Designing a nanobody against an Alteromonadales histidine kinase

The target, a histidine kinase or one domain of it: MEKTVLKSSGQKSESLSPPDLTGKHILVAEDNKINQMLIKAILKSTQAALTIVENGTQAVDAVMHTHFDLILMDIHMPEMDGNEAQRQISKSHADMPVIALTANVMTEDVKGYLAQGFVAHVGKPIDMNNLYQVLARFSTSSEP

The starting nanobody: EVQLVESGGGLVQAGGSLRLSCVASGIIVSSNPLAWYRQPPGNERDWVATIVLDETEYADSVKGRFTVSRDNAKNTLYLQMNSLEPEDTATYYCWDYQRNIWGQGTLVTVSS

This is the structural model for those sequences.
Amino acid sequence: MEKTVLKSSGQKSESLSPPDLTGKHILVAEDNKINQMLIKAILKSTQAALTIVENGTQAVDAVMHTHFDLILMDIHMPEMDGNEAQRQISKSHADMPVIALTANVMTEDVKGYLAQGFVAHVGKPIDMNNLYQVLARFSTSSEP
Amino acid sequence: EVQLVESGGGLVQAGGSLRLSCVASGIIVSSNPLAWYRQPPGNERDWVATIVLDETEYADSVKGRFTVSRDNAKNTLYLQMNSLEPEDTATYYCWDYQRNIWGQGTLVTVSS
């Protein structure tokens, strides 16, 4: 399968560099410890400031108390899931870009996330290049 | 298909050192998130360390004693284990995050 997984002399193109997110603050809502660590490692090269929370309730609370430029929101979390968290955040922060993190990336599921107001999605397991591509699109519009 | 093969385990006295290897095929180690886990006898599998690009993270219990590295020419991930303690006795596994693929493991026994 993956010509781009192996050292890709022919697939050098677009997504190998992290976007520059210096000065940006990303909220990450993810309850799985390993995913938290991987997201932290992947985003370190972007220079973004990171706040990691473990459920939707904490995500809503964090947004009420701190400025964030965007949110990476796991859909399936204990207590309050990502769908409900997004709905609550949109009431007070209508322009907050919220990106869904989800294992369910079939076409029907993706249409559901967009209909709920998520601005993009990133499938799990998280692909580094895909995450960088998604973040690049939003970091440009968030640049001061 | 992706395969991960660990080696380098063995019996070592407390305070000693070992270097484990994880030879990968079907993926490039430098561009894939990889981790080391360990399973002590009779216990659940515990996270040890993760490497993504050139960033590393370690479990508190091994921080300062264990180091993850790669040899890109050999497509191999390493775990250098120093100042080993009996509590480090476990089967050590290499894990590919993207595909949820494990190696078969290599046993490390640390005697007091």

Residues are numbered sequentially along each chain, not by an antibody scheme. The target site combines helical residues (I34, N35, M37, L38, K40, A41, I42, K44, M128) with a loop (P125, I126, D127). At the start, the binder's framework meets target I34 and M37, its CDR2 lies over A41, I42, K44 and M128, and its CDR3 reaches I34, N35, L38 and the loop.

All structures and binding outcomes here are computed, not measured. Each step makes changes to the binder and is compared with the best design so far.

1. Is E55A/Q98M an upgrade? No, it is predicted to be more of a sidegrade. In CDR2, A55 still touches target K44 but cannot keep the glutamate's salt bridge. In CDR3, M98 trades a hydrogen bond to the target's I126 backbone for packing against I126 and D127, while binder Y97 loses its hydrogen bond to target N35. Gains and losses may cancel. The starting design stays.

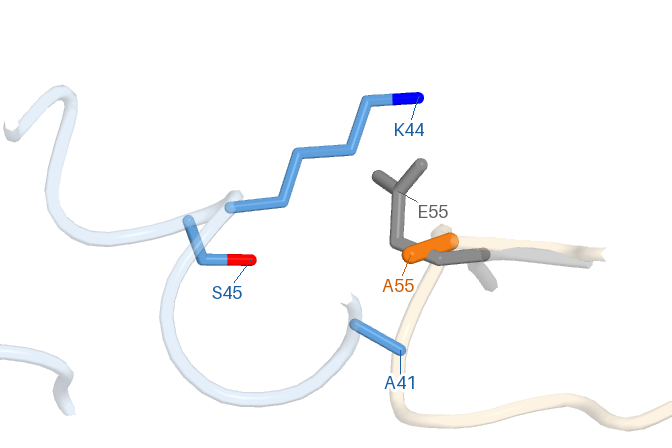
E55A beside target A41, K44 and S45, with the old side chain gray, the new one orange and target residues blue. Each close-up shows one of several predicted models, with close polar atoms joined by dashes; the discussion ignores those that don't recur across predictions.

2. Does V52M improve binding to the target? Yes, it is predicted to help greatly. V52 touches target A41, I42 and M128; with methionine, the pose shifts and this residue meets M37 and L38 instead. Binder L53 picks up target I42, and binder Y97 picks up I34. The longer nonpolar side chain seems to seat the nanobody better on the hydrophobic helix. V52M carries forward.

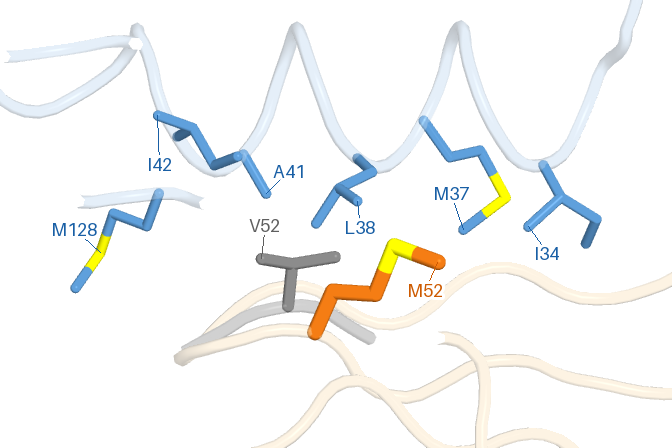
V52M among target M37, L38, A41, I42 and M128.

3. Imagine the best design so far with Y97S/R99N in CDR3. How would its affinity compare? Predicted affinity is far lower, and no reliable binding arrangement emerges. Y97 lies against target I34, L38, P125 and I126, hydrogen bonding to N35 and the I126 backbone, whereas R99 has no consistent contact. Losing the tyrosine is the likelier cause, though the pair is tested together. Neither change stays.

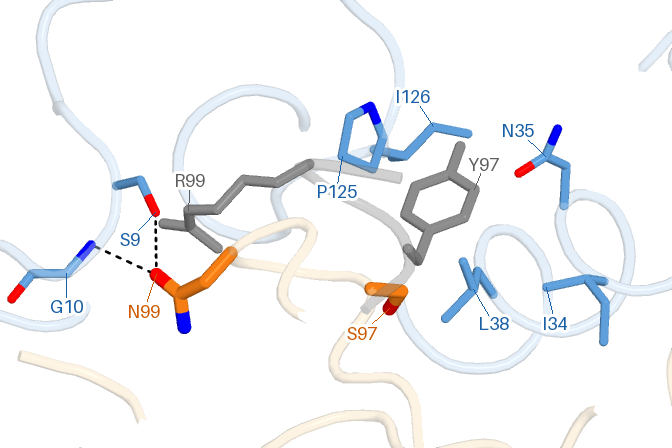
Y97S/R99N with target I34, N35, L38, P125 and I126.

4. If M52F/Q98M goes in, is the complex more or less stable? More stable, by prediction. F52 rests on target L38 and I42, where methionine met M37 and L38. M98 gives up the glutamine's backbone hydrogen bond to lie along target P125 and D127. Added nonpolar packing plausibly helps, but the credit cannot be divided. Both changes carry forward.

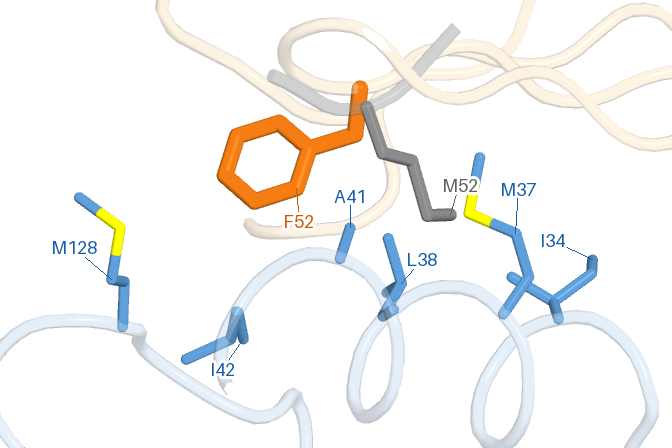
M52F near target M37, L38, A41 and I42.

5. Is Y97Q an upgrade? No, it is a large predicted downgrade. Glutamine only grazes target I34, N35, L38 and P125, and the tyrosine's hydrogen bonds vanish. New salt bridges from binder E57 and D60 to target K33 do not compensate. A polar tip apparently cannot replace a ring that both fills space and positions a hydroxyl. Y97 stays.

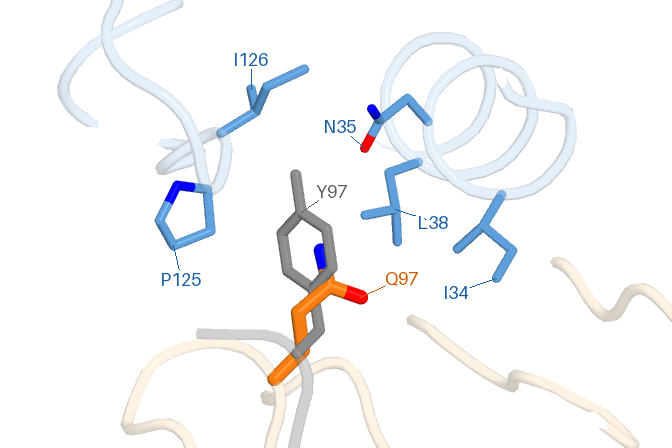
Y97Q with target I34, N35, L38, P125 and I126.

6. Does T56I/M98E improve binding? No, predicted binding becomes much worse. T56 in CDR2 only brushes target M37, and isoleucine finds no lasting contact. E98 replaces the methionine's packing with a negative charge near target D127, so repulsion is the likely problem. Both changes are dropped.

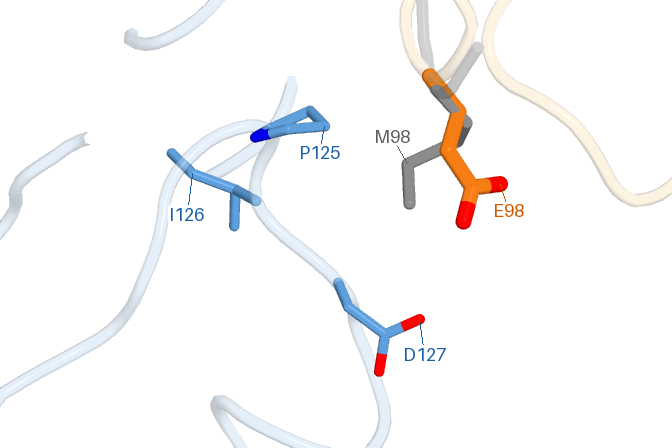
M98E beside target P125, I126 and D127.

7. Imagine a version differing only by F52V/L53I. How would its affinity compare? It is expected to be far lower. V52 touches target L38 and A41 but loses I42. I53 extends the leucine's contact with A41 to I42 and M128, yet framework Y37 and W47 both leave target I34. As in step 2, valine may be too short at 52, although L53I could contribute. Neither is kept.

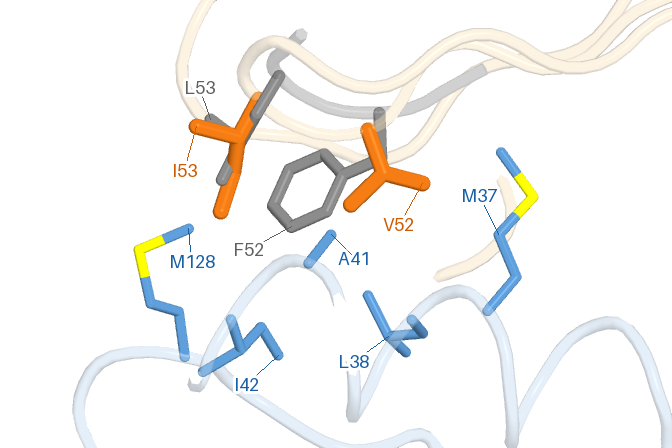
F52V/L53I among target L38, A41, I42 and M128.

8. With F52Y/Y97I, is the complex more or less stable? Less stable, in the model. Y52 keeps target L38 and I42 and adds M37 and A41. I97, however, merely skims target I34 and P125, without the tyrosine's hydrogen bonds. That loss probably dominates, leaving the value of Y52 unsettled. The pair is set aside.

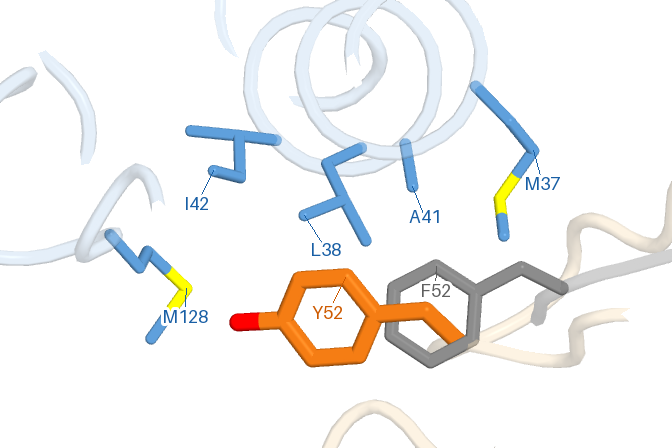
F52Y over target M37, L38, A41 and I42.

9. Is M98N an upgrade? No, it is a predicted downgrade. Methionine lies along target P125 and D127, while the shorter, polar asparagine scarcely reaches P125 and I126. Reach and nonpolar surface both seem useful here. M98 stays.

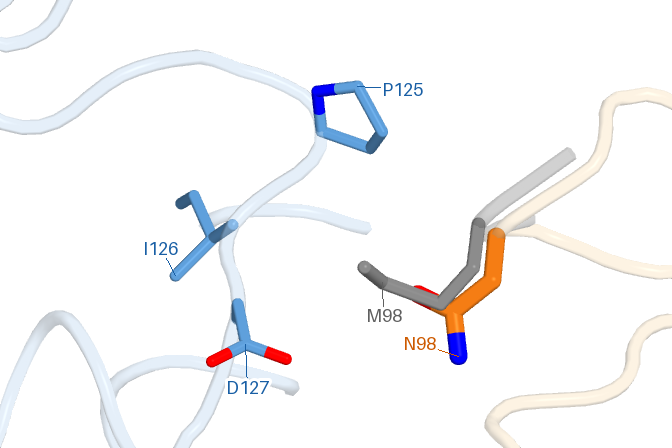
M98N beside target P125, I126 and D127.

10. Does Y97S/M98N improve binding? No, it is computed to be far worse, and the binder cannot be placed with confidence. The changes remove both side chains that lie against the target's loop, along with the hydrogen bonds of Y97. The drop exceeds that of M98N alone, suggesting serine adds its own cost. Neither stays.

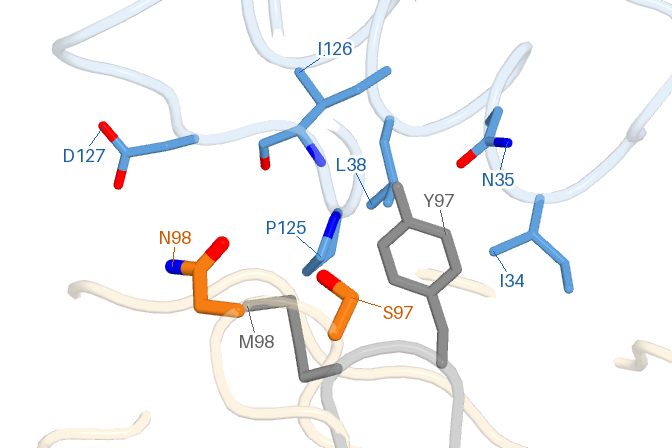
Y97S/M98N with target I34, N35, L38 and the P125 to D127 loop.

11. Imagine L53Y/E55R in CDR2. How would affinity compare? The prediction is far lower, with no dependable pose. Beforehand, L53 touches target A41, and E55 meets M37 and A41 while forming a salt bridge with K44. Arginine would bring a positive charge toward that lysine, and tyrosine might crowd the helix, but both explanations are inferences. The changes are discarded.

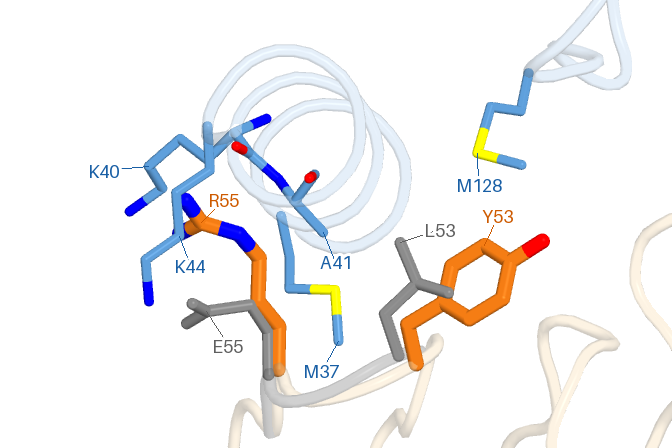
L53Y/E55R laid onto the earlier design's pose, near target M37, K40, A41, K44 and M128.

12. If L53F/E55D goes in, is the complex more or less stable? It is predicted to be less stable. F53 touches target M128 instead of A41. The shorter D55 keeps the salt bridge with target K44 but loses M37. Preserving the charge is apparently not enough, though these modest contact differences do not show which change is responsible. L53 and E55 remain.

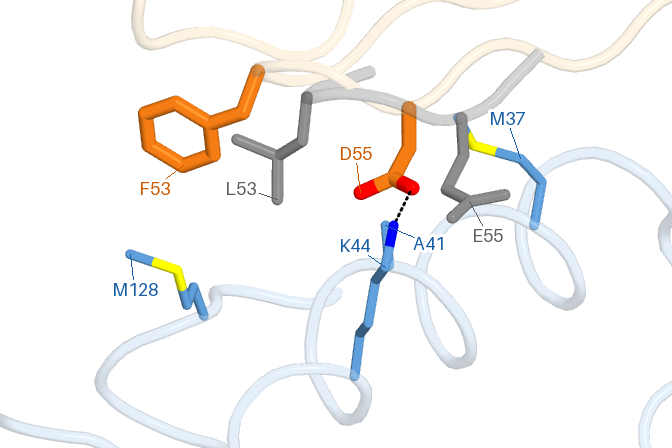
L53F/E55D near target M37, A41, K44 and M128.

13. Is T50F/E57W an upgrade? Yes, a predicted upgrade. Both CDR2 residues initially touch only target M37. F50 now also covers I34 and L38, while W57 extends to K40 and A41. The broad rings plausibly bury more of the helix's hydrophobic face, including the carbon chain of K40. Both changes carry forward.

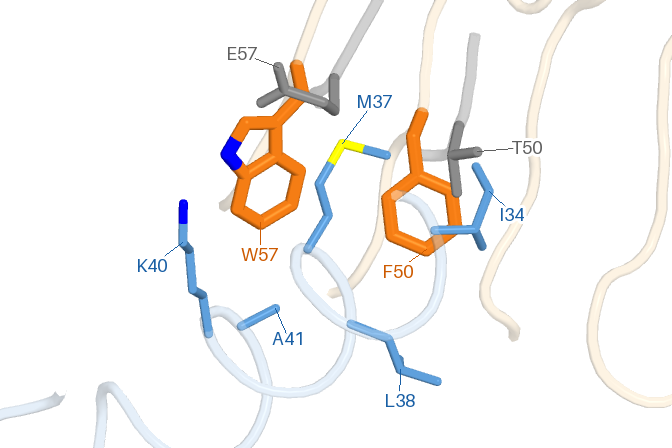
T50F/E57W along target I34, M37, L38, K40 and A41.

14. Does F50Q improve binding? No, it makes predicted binding worse. Glutamine makes only glancing contact with target I34, M37 and L38, and binder W47 also loses I34. This single change suggests that the phenylalanine matters in itself, with the nonpolar patch suiting a ring better than an amide. F50 stays.

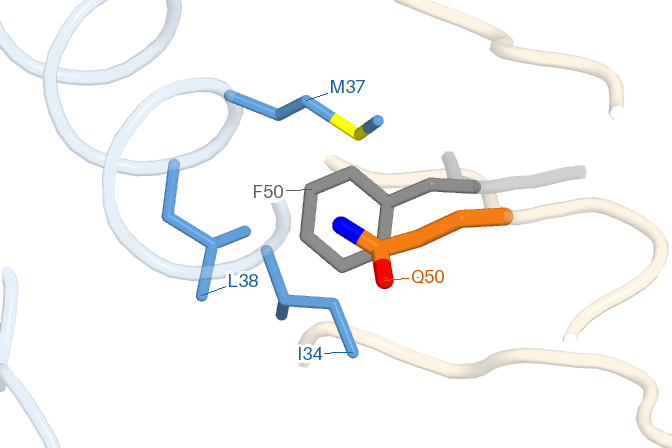
F50Q against target I34, M37 and L38.

15. Imagine a version with W57V/Y97I. How would its affinity compare? Lower, according to the prediction. V57 keeps target M37 but loses K40 and A41. I97 retains only target I34 and makes no hydrogen bonds, and the pose shifts. Smaller side chains probably leave too much surface uncovered, though their separate costs are unknown. Neither is kept.

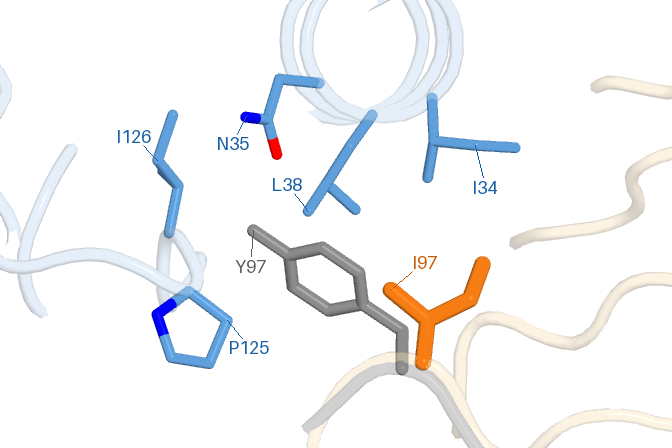
Y97I with target I34, N35, L38, P125 and I126.

The best design overall comes from step 13 and carries T50F/V52F/E57W/Q98M. It is predicted to bind far better than the start, with a confidently modelled interface.

Its sequence: EVQLVESGGGLVQAGGSLRLSCVASGIIVSSNPLAWYRQPPGNERDWVAFIFLDETWYADSVKGRFTVSRDNAKNTLYLQMNSLEPEDTATYYCWDYMRNIWGQGTLVTVSS

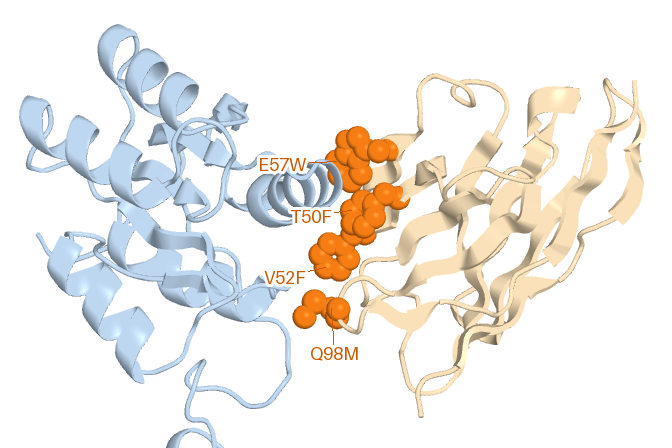
The final complex, with the target pale blue, the binder pale orange and side chains that differ from the start as orange spheres.

For this target, the predictions favor broad nonpolar coverage of the helix from I34 to I42. Binder F50, F52 and W57 provide it, supported by W47 and W95 at target I34 and L53 at target M128. They favor tyrosine at binder 97, joining helix and loop through packing and hydrogen bonds, and a long nonpolar side chain such as methionine at 98. Glutamate at 55 complements target K44, although its salt bridge is not shown to be essential.

The predictions most consistently argue against replacing Y97, and they also disfavor glutamine at 50, valine at 52 and asparagine at 98. On evidence from paired changes, they discourage an acid facing target D127 or a positive charge facing target K44.